# Side-chain swaps in a minibinder against ribosomal protein bS20

The target was small ribosomal subunit protein bS20 from a Planctomycetota bacterium.

Target sequence: MKPLAHLPASGRMGGPIFGKHHLEKMPNTPSAKRDLKKSADRRELNRGRKSSMRTWIKKTLVAVEAGDLEAAETNFVMAQKMIDKNAKWNQIHANTAAHSKSKLAKAVASLKK

Starting binder sequence: MSTSELIRDLEYLIEDEDTEPDFRAMLIRAKAKLESGEEGSPEFKIAFNAAEVLIILVKADQQ

A model of the two together, with the target as the first chain:
């Protein structure tokens, strides 16, 4: 039996607010809404892909700045991987990927001497 | 590309409102090292290469 006296703050009531039972089996809503959600999920995925690439490049540059060759090389491996993936995913142009990898490699290499 | 041109690009991106704060901090640090460092020194060369990557990355993010 649902608690009758409390409802979501904005709605008038009836919701299971605490300790809910089993609403686990509610089916997904099919249709055009599913297609719209799929498009929105795709945009969010692509944003995350570019964000990950930028994070690894940043980590590599921070390690270079700190003079930490081991960290720079480790982070560079991940940065290269992400740059190549994002080029494959068409999130960046191939020319941009090549330039970024080349310059990043130079930055890491400058620590070795 | 000359050090002066690189510093100019850094200044532009540092002042750009769209530049993410973490990247802006990195741009500021890179500029400071280029301005205070001796050309030819290892520290200067490292800062120069890092700045080039950072500019490419930030410009690509804004387009």
């Amino acid at each position: 039996m649902k608690p009758l006296a409390h409802l979501p703050a904005s709605g008038r009531m009836g919701g299971p607010i605490f300790g809910k039972h089993h609403l686990e089996k509610m089916p997904n809503t099919p249709s055009a809404k599913r297609d719209l959600k799929k498009s929105a999920d795709r945009r969010e995925l692509n944003r995350g892909r570019k964000s990950s690439m930028r994070t690894w490049i940043k980590k590599t540059l921070v390690a270079v700045e700190a003079g930490d060759l081991e960290a720079a090389e480790t982070n560079f491996v991940m940065a290269q991987k992400m740059i190549d993936k994002n080029a494959k995913w068409n999130q960046i142009h191939a020319n941009t990927a090549a330039h970024s990898k080349s310059k990043l490699a130079k930055a890491v290499a400058s620590l070795k001497k | 590309m000359s050090t002066s041109e690189l510093i100019r690009d850094l200044e532009y991106l540092i002042e750009d409102e769209d530049t993410e704060p973490d990247f802006r901090a990195m741009l500021i640090r890179a500029k400071a090292k280029l301005e205070s460092g001796e050309e030819g020194s290892p520290e200067f060369k490292i800062a120069f290469n890092a700045a080039e990557v950072l500019i490419i990355l930030v410009k690509a993010d804004q387009q």

All structures and outcomes here were computed, with each ranking based on a predicted interface rather than an experiment.

## Leu54 to Phe

Swapping binder Leu54 to Phe, in helix 3, ranked worse than the starting design, which remained the current lead. Leucine had rested against target Leu61, whereas the ring met target Lys58 instead. Binder Asn49 also lost target Lys106 and Ala107, and binder Leu57 lost target Arg54, suggesting that the extra bulk unsettled the helix's fit.

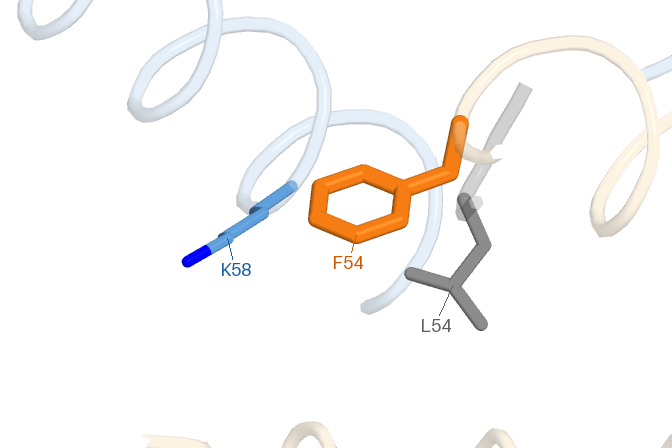
Leu54 to Phe near target Lys58, with the old binder laid onto the new pose, the old side chain gray, the new one orange and the target's residues blue. The close-ups each come from a single predicted structure, whose polar contacts are dashed; the text follows the consensus of the predictions, so the two can differ.

## Lys33 to Glu

Changing binder Lys33 to Glu, in helix 2, left the ranking about the same and was not kept. The salt bridge to target Glu65 disappeared, as did binder Phe23's contact with target Lys58. That charge pair apparently contributed little.

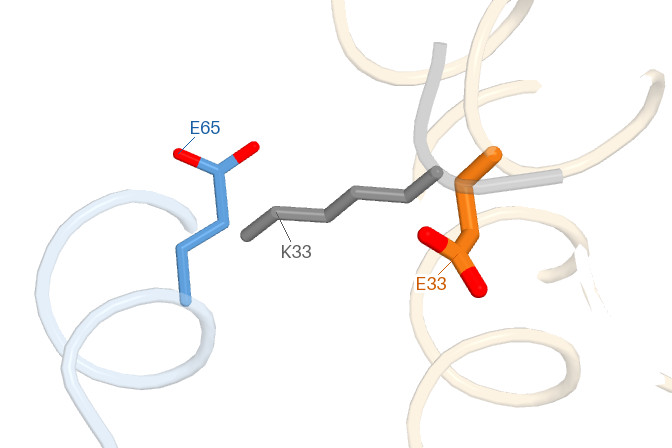
Lys33 to Glu, shown with target Glu65.

## Val53 to Ile

The variant with binder Val53 changed to Ile ranked worse and was dropped. From helix 3, valine had nestled against target Leu61, Lys103 and Leu104. Isoleucine lost Leu61 despite being larger, and binder Asn49 lost target Lys106. The site probably had little room for an extra carbon.

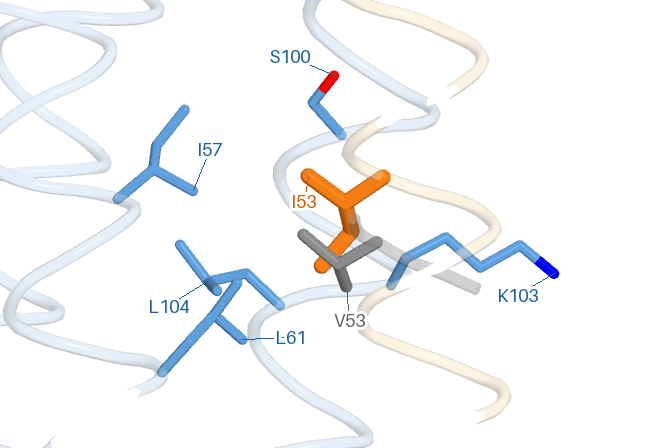
Val53 to Ile among target Ile57, Leu61, Ser100, Lys103 and Leu104.

## Ala60 to Met

With binder Ala60 swapped to Met, the design ranked far better and became the current lead. Alanine, late in helix 3, had made no steady target contact. Methionine brushed target Met53, Arg54, Thr96 and Ser100, while binder Leu57 gained target Lys58 and binder Phe23 lost target Arg54. A long, flexible side chain may have covered unused surface, although such light contacts hardly explained the size of the gain.

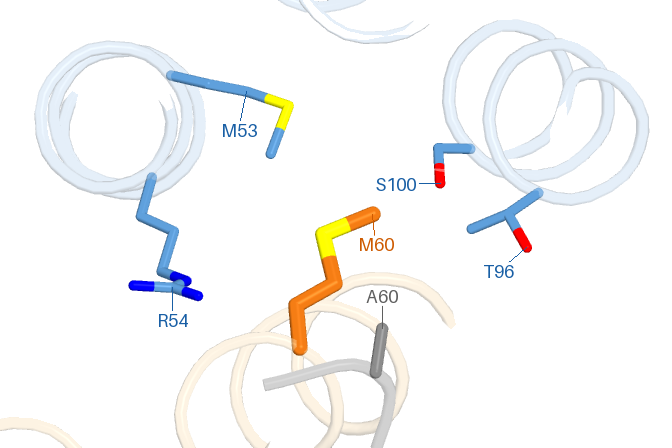
Ala60 to Met beside target Met53, Arg54, Thr96 and Ser100.

## Val53 to Ile alongside Met60

On the new lead, binder Val53 to Ile ranked far worse. This time isoleucine kept all of valine's partners and added target Ser100. Elsewhere, the gains included a salt bridge from binder Glu20 to target Arg54, while binder Leu57 lost target Lys58. Added contacts did not mean a better design, and crowding was again a plausible cause.

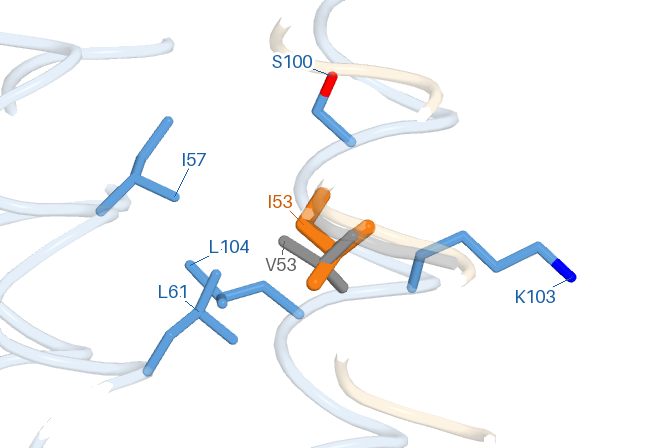
Val53 to Ile with target Ile57, Leu61, Ser100, Lys103 and Leu104.

## Arg29 to Asn and Glu52 to Ile

Together, the binder swaps Arg29 to Asn and Glu52 to Ile ranked far worse than the current lead. Both removed salt bridges: Asn29 only grazed target Glu65, and Ile52 lay against target Lys103 without balancing its charge. Losing the acid beside that lysine may have mattered, but neither swap was tested alone.

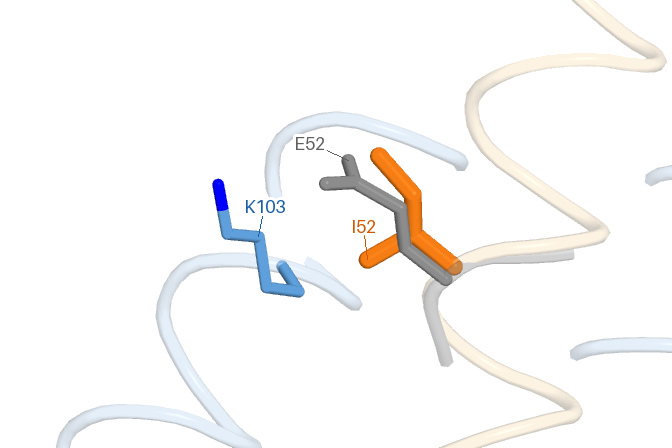
Glu52 to Ile next to target Lys103.

## Phe23 to Leu

Binder Phe23 to Leu, in helix 2, ranked better and was carried forward. The ring had leaned on target Lys58, which leucine touched only lightly, and binder Met26 now reached target Val62. The smaller side chain may have let its neighbor settle more comfortably.

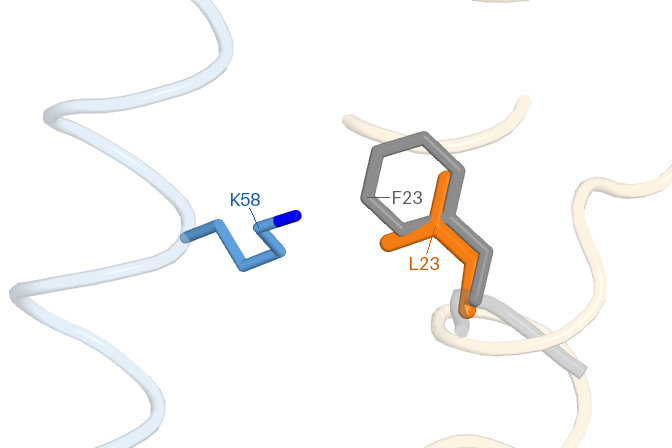
Phe23 to Leu beside target Lys58.

## Ile46 to Phe and Ile56 to Leu

A variant combining Ile46 to Phe and Ile56 to Leu in binder helix 3 ranked worse. Ile46 had contacted target Ser110 and Leu111; phenylalanine met target Leu61, Val64, Glu65 and Ala107 and made a backbone hydrogen bond to Ser110. Binder Leu56 kept target His99 but lost Ser100 and Lys103. The whole pose shifted, perhaps into a poorer fit, and either swap could have been responsible.

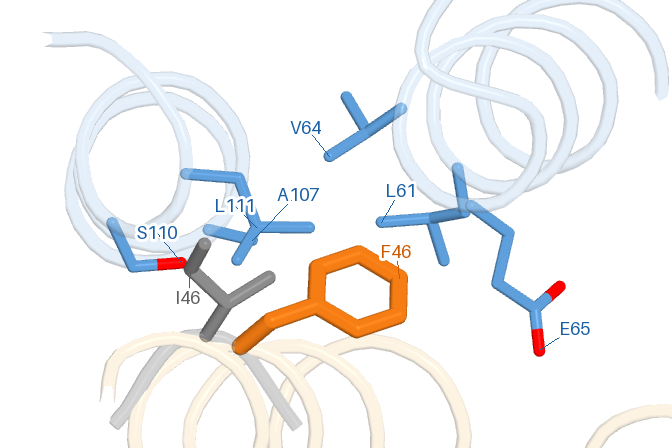
Ile46 to Phe with target Leu61, Val64, Glu65, Ala107, Ser110 and Leu111, the old binder laid onto the new pose.

## Leu57 to Tyr

Changing binder Leu57 to Tyr gave a far worse ranking. Tyrosine retained target Arg54, Ile57 and Lys58 and added Leu61, but binder Met26 and Arg29 lost their packing against target Val62 and Glu65, respectively. A large ring on helix 3 may have disturbed the seating of helix 2.

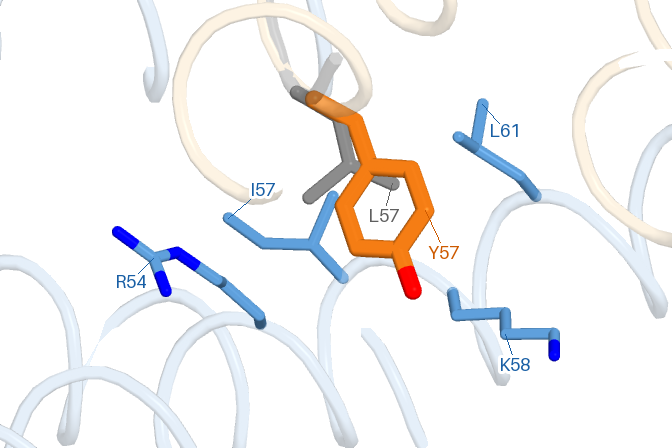
Leu57 to Tyr among target Arg54, Ile57, Lys58 and Leu61.

## Lys45 to Asp

The swap of binder Lys45 to Asp, in helix 3, ranked worse. Lysine had lain against target Ser110, which the shorter aspartate scarcely reached, and binder Asp61 lost its packing against target Arg54. Either the reduced reach or the reversed charge could have been the cause.

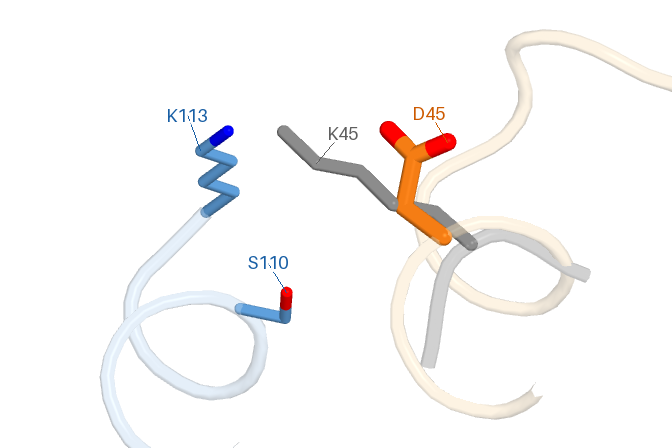
Lys45 to Asp near target Ser110 and Lys113.

## Ile56 to Tyr

Binder Ile56 to Tyr ranked far worse than the current lead. Isoleucine had fitted against target His99, Ser100 and Lys103, and tyrosine lost Ser100. The earlier leucine variant had lost it too, hinting that isoleucine's compact, branched shape suited this spot.

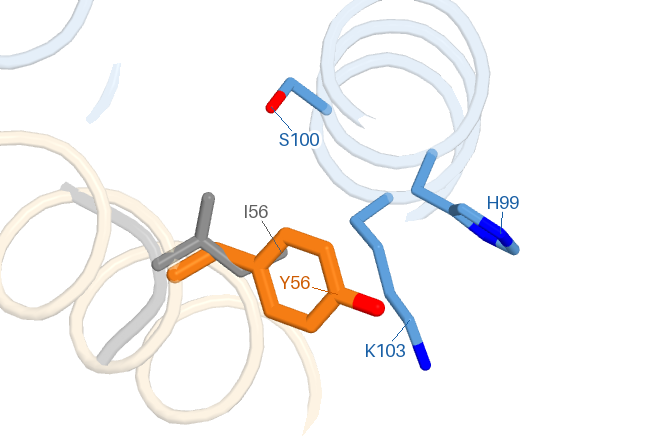
Ile56 to Tyr with target His99, Ser100 and Lys103.

## Met26 to Leu

The design ranked far worse when binder Met26 was changed to Leu. From helix 2, methionine had spanned target Lys58, Leu61 and Val62. Leucine lost Leu61 and only skimmed target Lys58, Val62 and Glu65. Since both side chains are hydrophobic, methionine's length and flexibility probably made the difference.

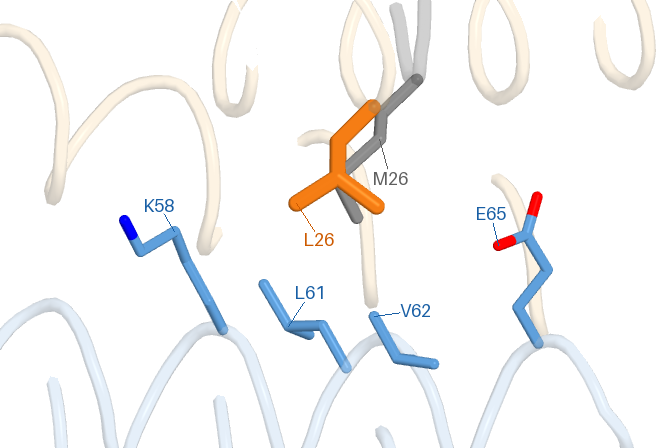
Met26 to Leu beside target Lys58, Leu61, Val62 and Glu65.

## Arg29 to Glu

Reversing a binder charge with Arg29 to Glu ranked about level with the current lead, which stayed in place. Glutamate made no steady target contact, and the salt bridges from both binder Arg29 and Lys33 to target Glu65 vanished. Binder Met26 also lost target Val62, so none of these contacts appeared essential.

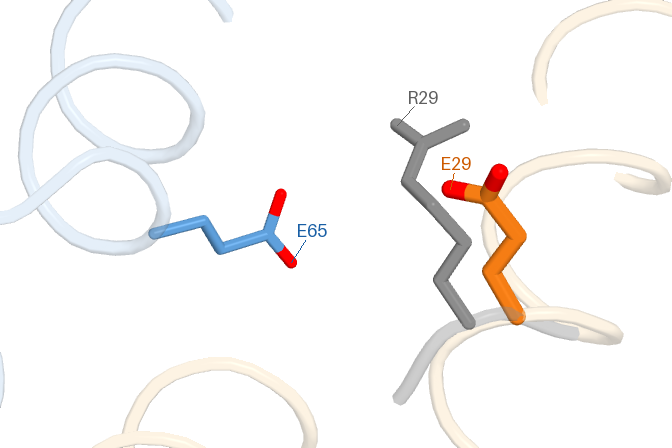
Arg29 to Glu, shown with target Glu65.

## Glu52 to Leu and Val53 to Lys

Pairing binder Glu52 to Leu with Val53 to Lys ranked far worse. The binder could not be placed reliably, leaving no new contacts to interpret. Chemically, the swaps removed the acidic partner of target Lys103 and put a charge where valine had met target Leu61 and Leu104, both plausible penalties.

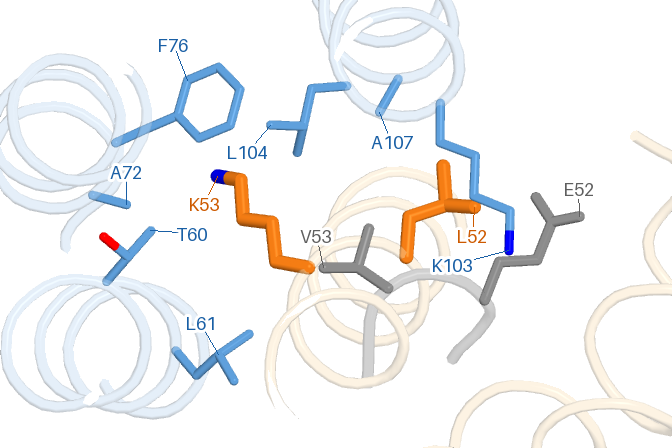
Val53 to Lys and Glu52 to Leu, with target residues including Leu61, Lys103, Leu104 and Ala107.

## Glu17 to Pro and Leu57 to Tyr

The variant carrying binder Glu17 to Pro and Leu57 to Tyr ranked far worse. Position 17, in a loop, had no steady target contact before or after. Tyrosine again added target Leu61 and now hydrogen-bonded to the backbone of target Arg54. Given its result alone, tyrosine was the likelier culprit.

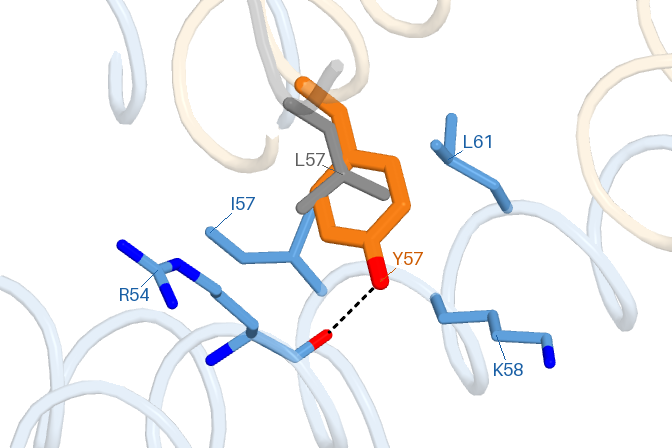
Leu57 to Tyr with target Arg54, Ile57, Lys58 and Leu61.

## Arg29 to Ile and Val53 to Thr

Swapping binder Arg29 to Ile and Val53 to Thr produced a far worse ranking. Ile29 lost target Glu65, and binder Met26 lost target Leu61 and Val62. Thr53 stayed against target Leu61 and Leu104 and hydrogen-bonded to the backbone of Lys103. Because Arg29 had seemed dispensable, a polar hydroxyl beside the leucines was a reasonable suspect, though its effect was not isolated.

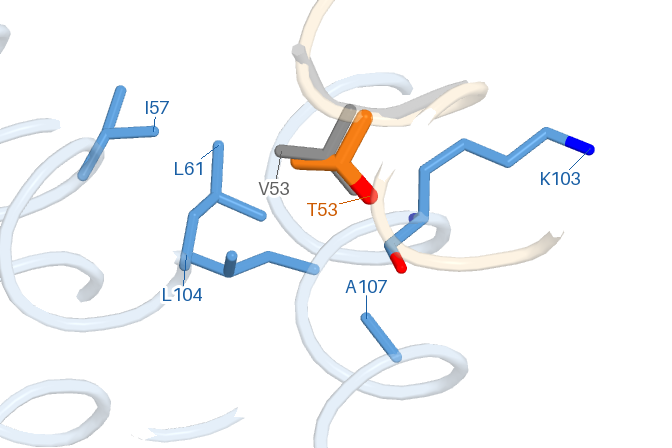
Val53 to Thr among target Ile57, Leu61, Lys103, Leu104 and Ala107.

## Asn49 to Arg and Val53 to Ala

Binder Asn49 to Arg together with Val53 to Ala ranked better, and both swaps were kept. Each position retained its target partners: Lys106 and Ala107 for Arg49, and Leu61, Lys103 and Leu104 for Ala53. Binder Met60 gained packing against target Ile92 and Thr96, while binder Met26 lost target Leu61 and Val62. Alanine may have let helix 3 sit closer, but the credit could not be divided between the swaps.

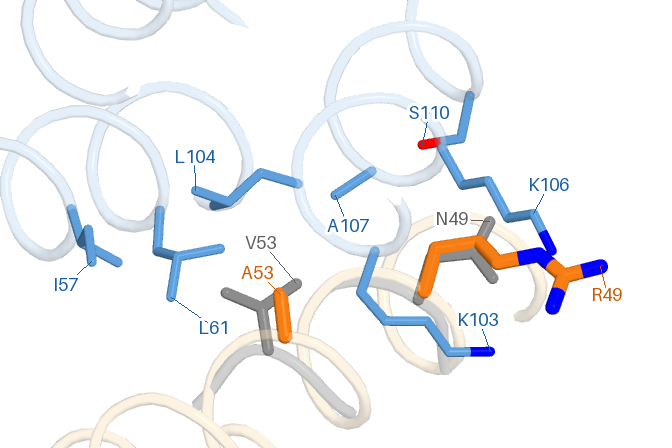
Val53 to Ala and Asn49 to Arg, with target residues including Leu61, Lys103, Leu104, Lys106 and Ala107.

## The final design

The best design carried Phe23 to Leu, Asn49 to Arg, Val53 to Ala and Ala60 to Met. It ranked far better than the start, and its interface was predicted with confidence.

Final binder sequence: MSTSELIRDLEYLIEDEDTEPDLRAMLIRAKAKLESGEEGSPEFKIAFRAAEALIILVKMDQQ

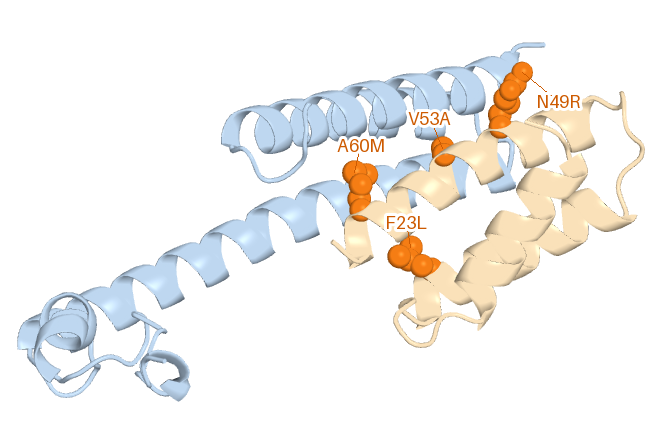
The final complex, with the target pale blue, the binder pale orange and the side chains that differ from the start as orange spheres.

## What this target wants from a binder

The predictions favored a closely fitted, largely hydrophobic face on binder helix 3. Methionine at 60, reaching target Met53, Ile92 and Thr96, brought the largest gain. Leu54, Ile56 and Leu57 each outranked an aromatic replacement, and position 53 did best with a small nonpolar residue: valine, or alanine accompanied by Arg49. Lysine was preferred to aspartate at 45. Binder Ile46 and Glu52 also looked worth keeping, although they were changed only in pairs.

On binder helix 2, the predictions favored leucine at 23 and flexible methionine at 26, while the salt bridges to target Glu65 appeared optional. They argued against aromatic rings at binder positions 54, 56 and 57, leucine at 26, and extra bulk or, less certainly, polarity at 53.